# Side-chain replacements in a nanobody directed at RsmD

The target is the 16S rRNA (guanine(966)-N(2))-methyltransferase RsmD from Candidatus Pelagibacterales, or possibly one domain of it: MRIISGKFKNKKLIFPKNLKTRPLKDSVKENIFNILEHSKKININIKNSNILDLFSGSGSFGLESLSRYSSKVFFVEKDLDALTTLKKNIEDLKSKKETFIYMEDVNDFFEKLNFDEKFDIIFMDPPYVDTAYMNLFKIILKKKILKKNHIIILHRERKKFENLNIKNFHIIEKRNYGRSAIFFGKLF

The starting binder is a nanobody (VHH): QVQLQESGGGLVQPGGSLRLSCAASGLTGSSPYASWYRQAPGKERELVATTNLITGKSQYADSVKGRFTISRDNAKNTVSLQMNSLKPEDTAVYYCNLQRTVNPGGPDYWGQGTQVTVSS

Predicted starting complex, target first:
């Protein structure tokens, strides 16, 4: 797995050995960023953006965003094997100044912490078996952490969520890549 | 200045127990996470346990779940790692770590490490 573009282009990212953390495939990641950069409907500028990478794993999405000149990246991950790899990836990229790591369950992160930050991009990559993530959309809206011009990106298993319907989540783009479904939407 | 001092390492038989302690001085309460890492010879350093110093919630690596317990004593500014049912695979240098405060630009604080050896 590698950084595809930007200031860290072709740098390798390490991933944990266990099967609990699934890496975001390079081809899927490339397509997500192509849509972010070129879709007229989404209209998001990655440069200077604030990124929230939920269920971040080894940080593939957030670190790609940083390579493409985002401002700050906030990672939320509870699995310590994944966090070991995330911290090593950040160290290898010398990116500690731009990155914030929350070693927490995503629900605890939102319930226990008070935020001053507002986000341009939220990436959500919950484990395929996890359906509790649906409540996060309600929490995110209530916490008022979204910039007016924002995007939320949800990665799910294609066969389970082909017709996703979540209250207040307004889907702008949907893409299928093999077993993966990617949803781009706004929350209001 | 923050100083971290580990203690409690040593030689133990498989199935035995050890309790590591990390005494902090200088700057406590400003770090959100206290953690234990370990590094076996020829391997990369890995995160084995962490506790949120604000909420008290803890997380563990899969390899140590159910065997290790991280705890803290705020009155003494100490963080401890109780290690039970030790295996030869747990042999490593164990490091205490305090994550940097809200300014992410600076380094984490590290102890010097304490050797744990599990040998039959």
């Amino acid at each position: 797995m590698r950084i595809i573009s930007g200031k860290f282009k072709n740098k390798k990212l390490i991933f944990p050995k266990n099967l609990k953390t699934r890496p975001l495939k390079d081809s899927v990641k490339e397509n997500i960023f192509n849509i972010l950069e070129h879709s007229k409907k989404i209209n998001i500028n990655i440069k200077n953006s604030n990124i929230l990478d939920l269920f971040s794993g080894s940080g593939s999405f957030g670190l790609e965003s940083l390579s493409r000149y985002s401002s700050k990246v906030f990672f939320v991950e509870k699995d310590l094997d994944a966090l070991t790899t995330l911290k090593k990836n950040i160290e290898d990229l010398k990116s500690k100044k731009e990155t914030f790591i929350y070693m927490e369950d995503v629900n605890d992160f939102f319930e226990k912490l008070n935020f001053d930050e507002k986000f341009d991009i939220i990436f959500m990559d919950p484990p395929y078996v996890d359906t509790a993530y649906m409540n996060l959309f309600k929490i995110i809206l209530k916490k008022k952490i979204l910039k007016k011009n924002h995007i939320i990106i949800l990665h799910r298993e294609r066969k389970k969520f082909e017709n996703l319907n979540i209250k207040n989540f307004h889907i702008i783009e949907k893409r299928n890549y093999g077993r993966s479904a990617i949803f781009f939407g706004k929350l209001f | 200045q923050v100083q971290l001092q580990e203690s409690g390492g040593g030689l133990v038989q498989p199935g035995g127990s050890l309790r590591l302690s990390c005494a902090a001085s200088g700057l406590t309460g400003s770090s959100p996470y206290a953690s234990w890492y370990r590094q076996a010879p020829g391997k990369e350093r890995e995160l084995v346990a962490t506790t949120n110093l604000i909420t008290g919630k803890s997380q563990y690596a899969d390899s140590v779940k159910g065997r290790f317990t991280i705890s803290r004593d705020n009155a003494k500014n100490t963080v401890s790692l109780q290690m039970n049912s030790l295996k030869p695979e747990d042999t490593a240098v164990y490091y205490c770590n305090l994550q940097r405060t809200v300014n992410p630009g600076g380094p984490d604080y590290w102890g010097q490490g304490t050797q744990v050896t599990v040998s039959s």

The site spans a target strand from T99 to M103, the adjoining loop residue E104, and helical residues that include L80, T84, K87, D108 and K112. It mixes nonpolar side chains with charged ones, such as K20, K78, D81 and K96. The nanobody meets it with all three CDR loops and part of its framework.

All structures and effects on binding are computed, not measured, and may be mistaken. Residues are numbered sequentially along each chain, without an antibody scheme. Each trial makes its replacements in the best design so far, called the baseline.

1. Y33L + G105V is far inferior to the starting design by the score. In the baseline, Y33 of CDR1 lies against target Y102, M103 and E104, and forms hydrogen bonds with the M103 backbone and with E104. G105 of CDR3 only grazes target K96 and K97. The variant cannot be placed reliably on the target. Leucine lacks tyrosine's ring and hydroxyl, a plausible cause, although this trial does not separate the two replacements.

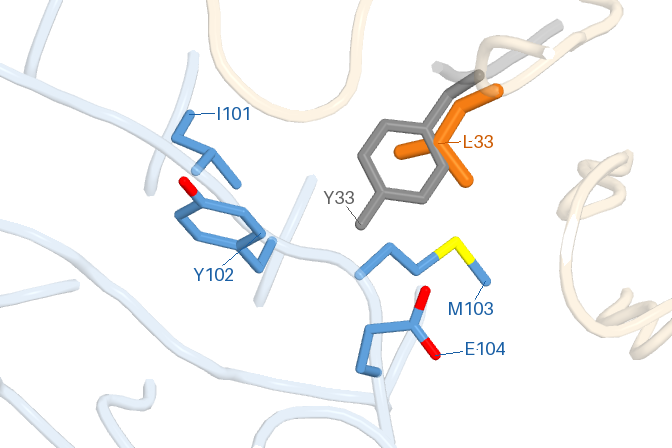
Y33L, with the old side chain in gray, the new one in orange, and target I101, Y102, M103 and E104 in blue. Here and below, any dashes link polar atoms that lie close in one sampled model; the text follows the consensus of the predictions, so the two can differ.

2. T50Y proves inferior by the score and is set aside. T50 of CDR2 rests on target L80 and M103. Tyrosine keeps both contacts, reaches L83 and forms hydrogen bonds to the backbone of target K78 and M103. Binder E46 and D62 also cease to lie near target D81 and D79, respectively. These apparently favorable changes do not explain the result, though the large ring may be costly to accommodate.

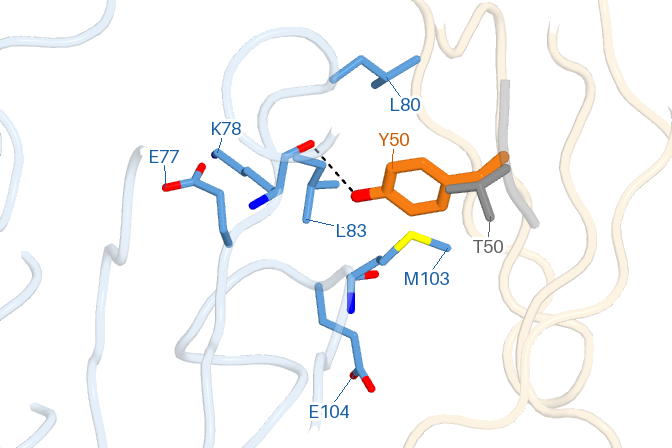
T50Y among target E77, K78, L80, L83, M103 and E104.

3. With Y33T alone, the design is far inferior by the score. No dependable binding geometry emerges, and here the loss can be assigned to position 33. Threonine has a hydroxyl, but is probably too short to reach target M103 and E104 as tyrosine does, or to cover Y102.

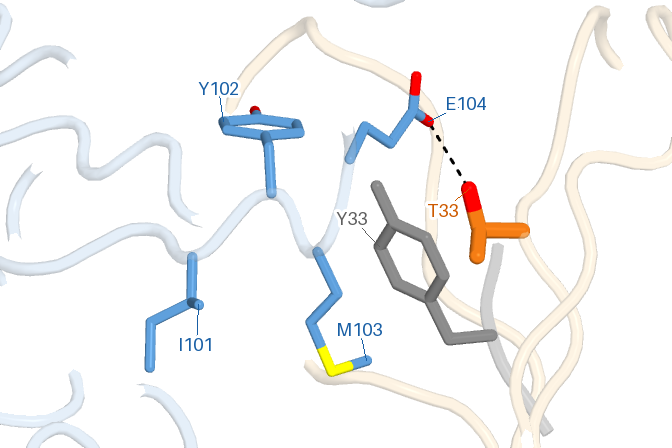
Y33T beside target I101, Y102, M103 and E104.

4. Y33L + G105L gives a design far inferior to the baseline by the score. Its position on the target is uncertain, so no new contacts can be described. A larger nonpolar residue at binder position 105 evidently does not make up for removing the tyrosine from the target strand.

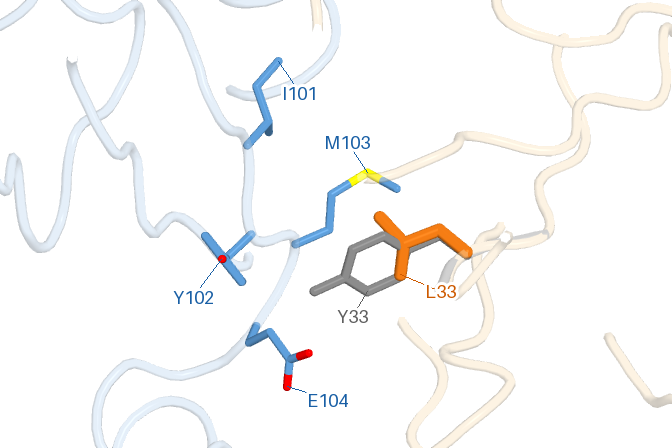
Y33L, with the variant laid onto the earlier design's pose, near target I101 to E104.

5. By the score, Y33V is far inferior. The model again finds no reliable arrangement of the two proteins. Valine's side chain cannot form the hydrogen bonds to target M103 and E104, and a small hydrophobic group seems a poor substitute for the broad ring.

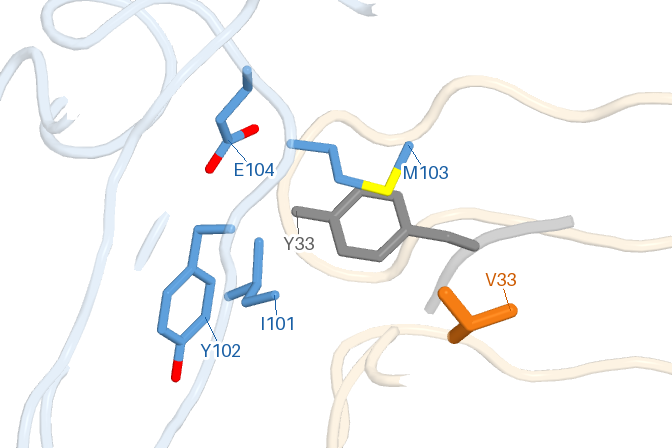
Y33V facing target I101, Y102, M103 and E104.

6. The pair T55V + V102I is far inferior by the score. In CDR2, V55 lies against target K112 just as threonine does. In CDR3, I102 keeps valine's marginal contact with target F100 and also brushes Y102. Such small differences do not account for so large a decline. Losing a hydroxyl beside a lysine may matter, but neither replacement is tested alone.

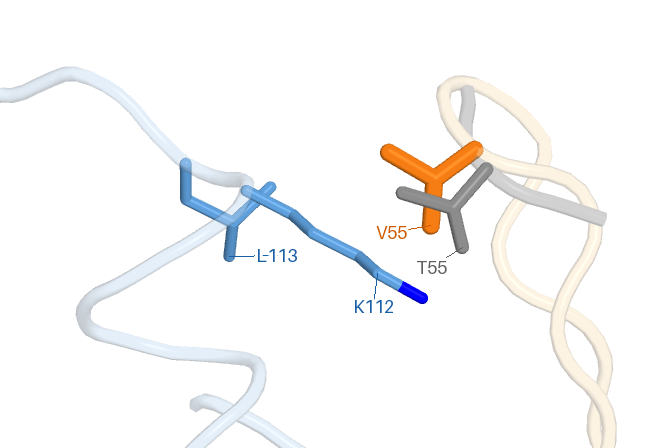
T55V next to target K112 and L113.

7. Q59T leaves the design far inferior by the score. Both side chains at this CDR2 position contact target L80. Elsewhere, binder Y37 gains a hydrogen bond to target K87, while binder K57 stops packing against target D108. The short, branched threonine may fit this surface less well and shift its neighbors, although the contacts explain little of the size of the effect.

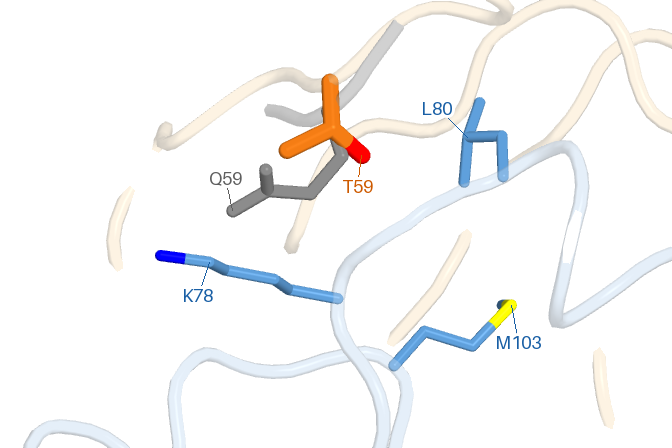
Q59T with target K78, L80 and M103.

8. Y33V + G105Q is, by the score, far inferior to the baseline. As with Y33V alone, the complex cannot be modelled with confidence. A polar side chain in place of the glycine near target K96 and K97 brings no evident rescue.

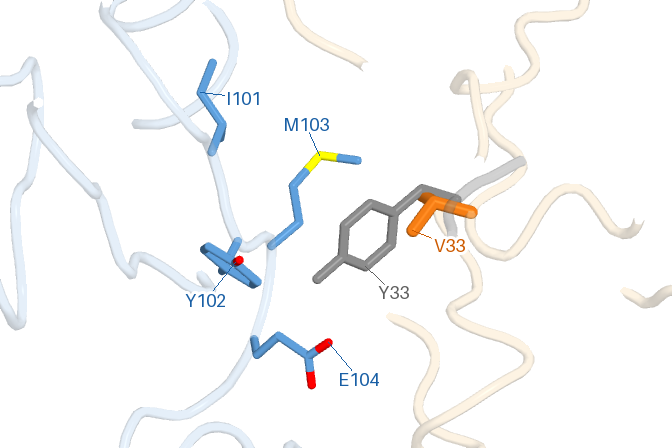
Y33V, with the variant superimposed on the earlier design's pose, beside target I101 to E104.

9. Q59D + G105R comes out inferior by the score. Where glutamine packs against target L80, D59 only skims K78, L80 and M103, and R105 finds no lasting partner. Binder D108 gains a salt bridge to target K96, while binder K57 loses its packing against the target's own D108. A short, charged side chain probably suits the nonpolar L80 and M103 poorly, though the arginine may share responsibility.

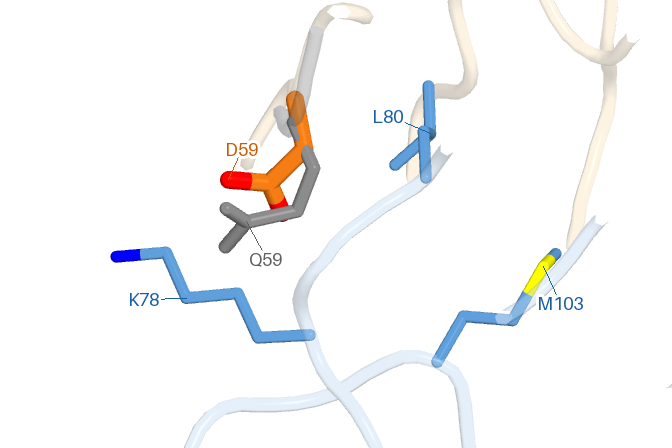
Q59D near target K78, L80 and M103.

10. The combination T50Q + D108F is far inferior by the score. It replaces the threonine that sits on target L80 and M103, along with a CDR3 aspartate that has no stable target contact in the baseline. No trustworthy placement results. Position 50 may favor a small residue, as trial 2 suggests, but its contribution is not isolated here.

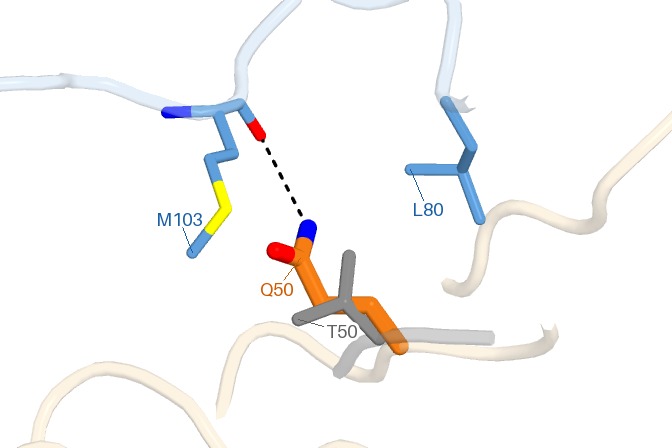
T50Q alongside target L80 and M103.

11. P104V + G105K is about level with the baseline by the score, so the starting design stays in place. The contact of binder P104 with target F100 disappears, as does the light touch of G105 on target K96 and K97. Neither new residue engages the target consistently, which suggests that this part of CDR3 contributes little to predicted binding.

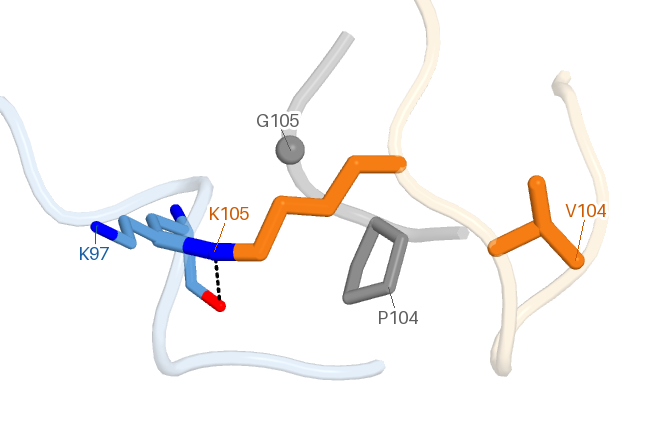
P104V + G105K, with the old binder laid onto the new pose, near target K97.

12. Y33V + G105Y is far inferior by the score. The packing and hydrogen bonds of binder Y33 have no identifiable replacement, since the variant's placement is unresolved. A tyrosine added in CDR3 apparently cannot stand in for the one removed from CDR1.

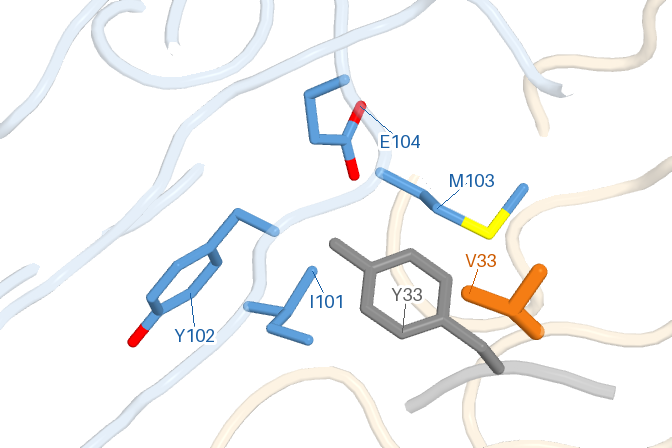
Y33V with target I101, Y102, M103 and E104.

13. Q59I is superior by the score and becomes the baseline. Glutamine packs only against target L80, whereas isoleucine also engages K78 and M103. A nonpolar side chain of this size plausibly complements leucine, methionine and the aliphatic stem of lysine better than the shorter threonine or aspartate. Some benefit may be indirect: binder L47 gains contact with target K87, and binder N103 meets target F100 and forms a hydrogen bond to the K97 backbone.

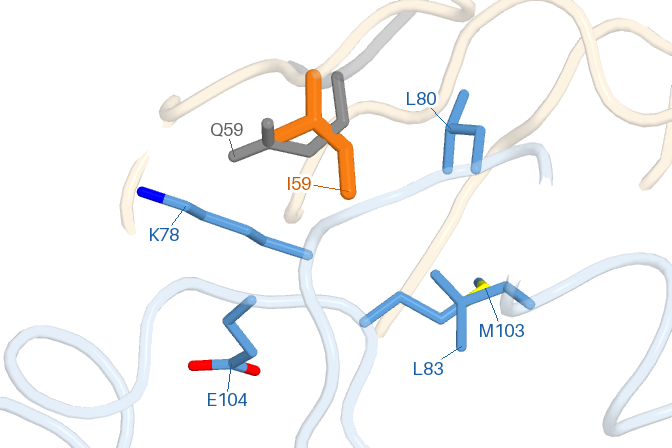
Q59I among target K78, L80, L83, M103 and E104.

14. P32Y + I59L is superior to the new baseline by the score, and both replacements are carried forward. L59 retains the contacts with target K78, L80 and M103, while position 32 of CDR1 has no persistent target contact as either proline or tyrosine. Binder T50 gains packing against target L80, and binder D108 a salt bridge to target K96. Binder L47 loses target K87, and binder V102 loses both its packing on target F100 and a backbone hydrogen bond with I101. Leucine's shape or an altered CDR1 conformation could be responsible; the trial cannot distinguish them.

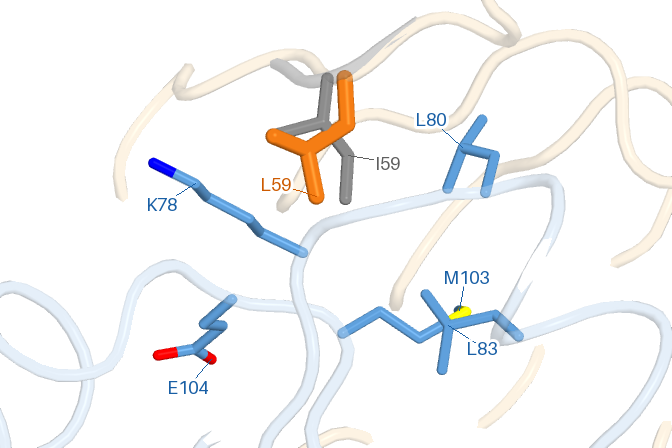
I59L among target K78, L80, L83, M103 and E104.

15. L59Q + R100E is roughly equal to the baseline by the score and is not adopted. Glutamine keeps target L80 but gives up K78 and M103, and binder L47 gains contact with target L83. Position 100 of CDR3 makes no sustained target contact before or after. Trial 13 would suggest a penalty for restoring glutamine. R100E may offset it, or position 59 may matter less once Y32 is present, and the contacts do not settle the question.

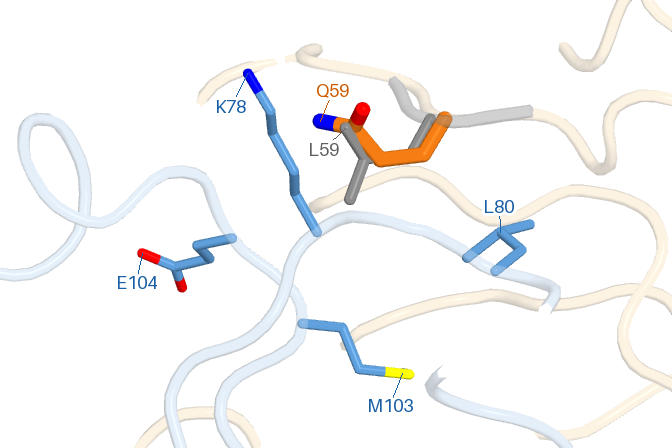
L59Q beside target K78, L80, M103 and E104.

The best design overall comes from trial 14 and differs from the start by P32Y + Q59L. It is superior to the start by the score, and its interface is predicted with confidence. Its sequence is: QVQLQESGGGLVQPGGSLRLSCAASGLTGSSYYASWYRQAPGKERELVATTNLITGKSLYADSVKGRFTISRDNAKNTVSLQMNSLKPEDTAVYYCNLQRTVNPGGPDYWGQGTQVTVSS

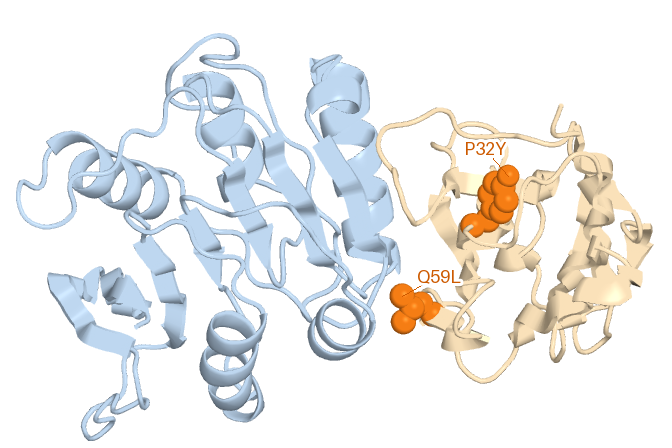
The final complex, with the target in pale blue, the binder in pale orange and the side chains changed by P32Y + Q59L as orange spheres.

The predictions favor, above all, tyrosine at binder position 33, packed against target Y102, M103 and E104 and hydrogen-bonded to the last two. Every variant with leucine, valine or threonine there loses a reliable binding geometry, although other aromatic residues are untested. At position 59 they favor isoleucine or leucine against target K78, L80 and M103. Glutamine remains competitive in one combination, whereas threonine and probably aspartate are best avoided. Y32 accompanies the best design without a separately demonstrated benefit.

The predictions also favor retaining the small T50 beside target L80 and, less certainly, T55 and V102. Around this core, the final model has hydrogen bonds from binder N52, Q99 and the L47 backbone to target E104, K87 and T84, respectively. Binder K57, D62 and D108 form salt bridges with target D108, K20 and K96, in that order, though none of these polar contacts is tested in isolation. Binder positions 104 and 105 tolerate at least one joint replacement. Added contacts alone do not ensure better predicted binding, as T50Y shows: this surface appears to prefer side chains matched to it in both size and polarity.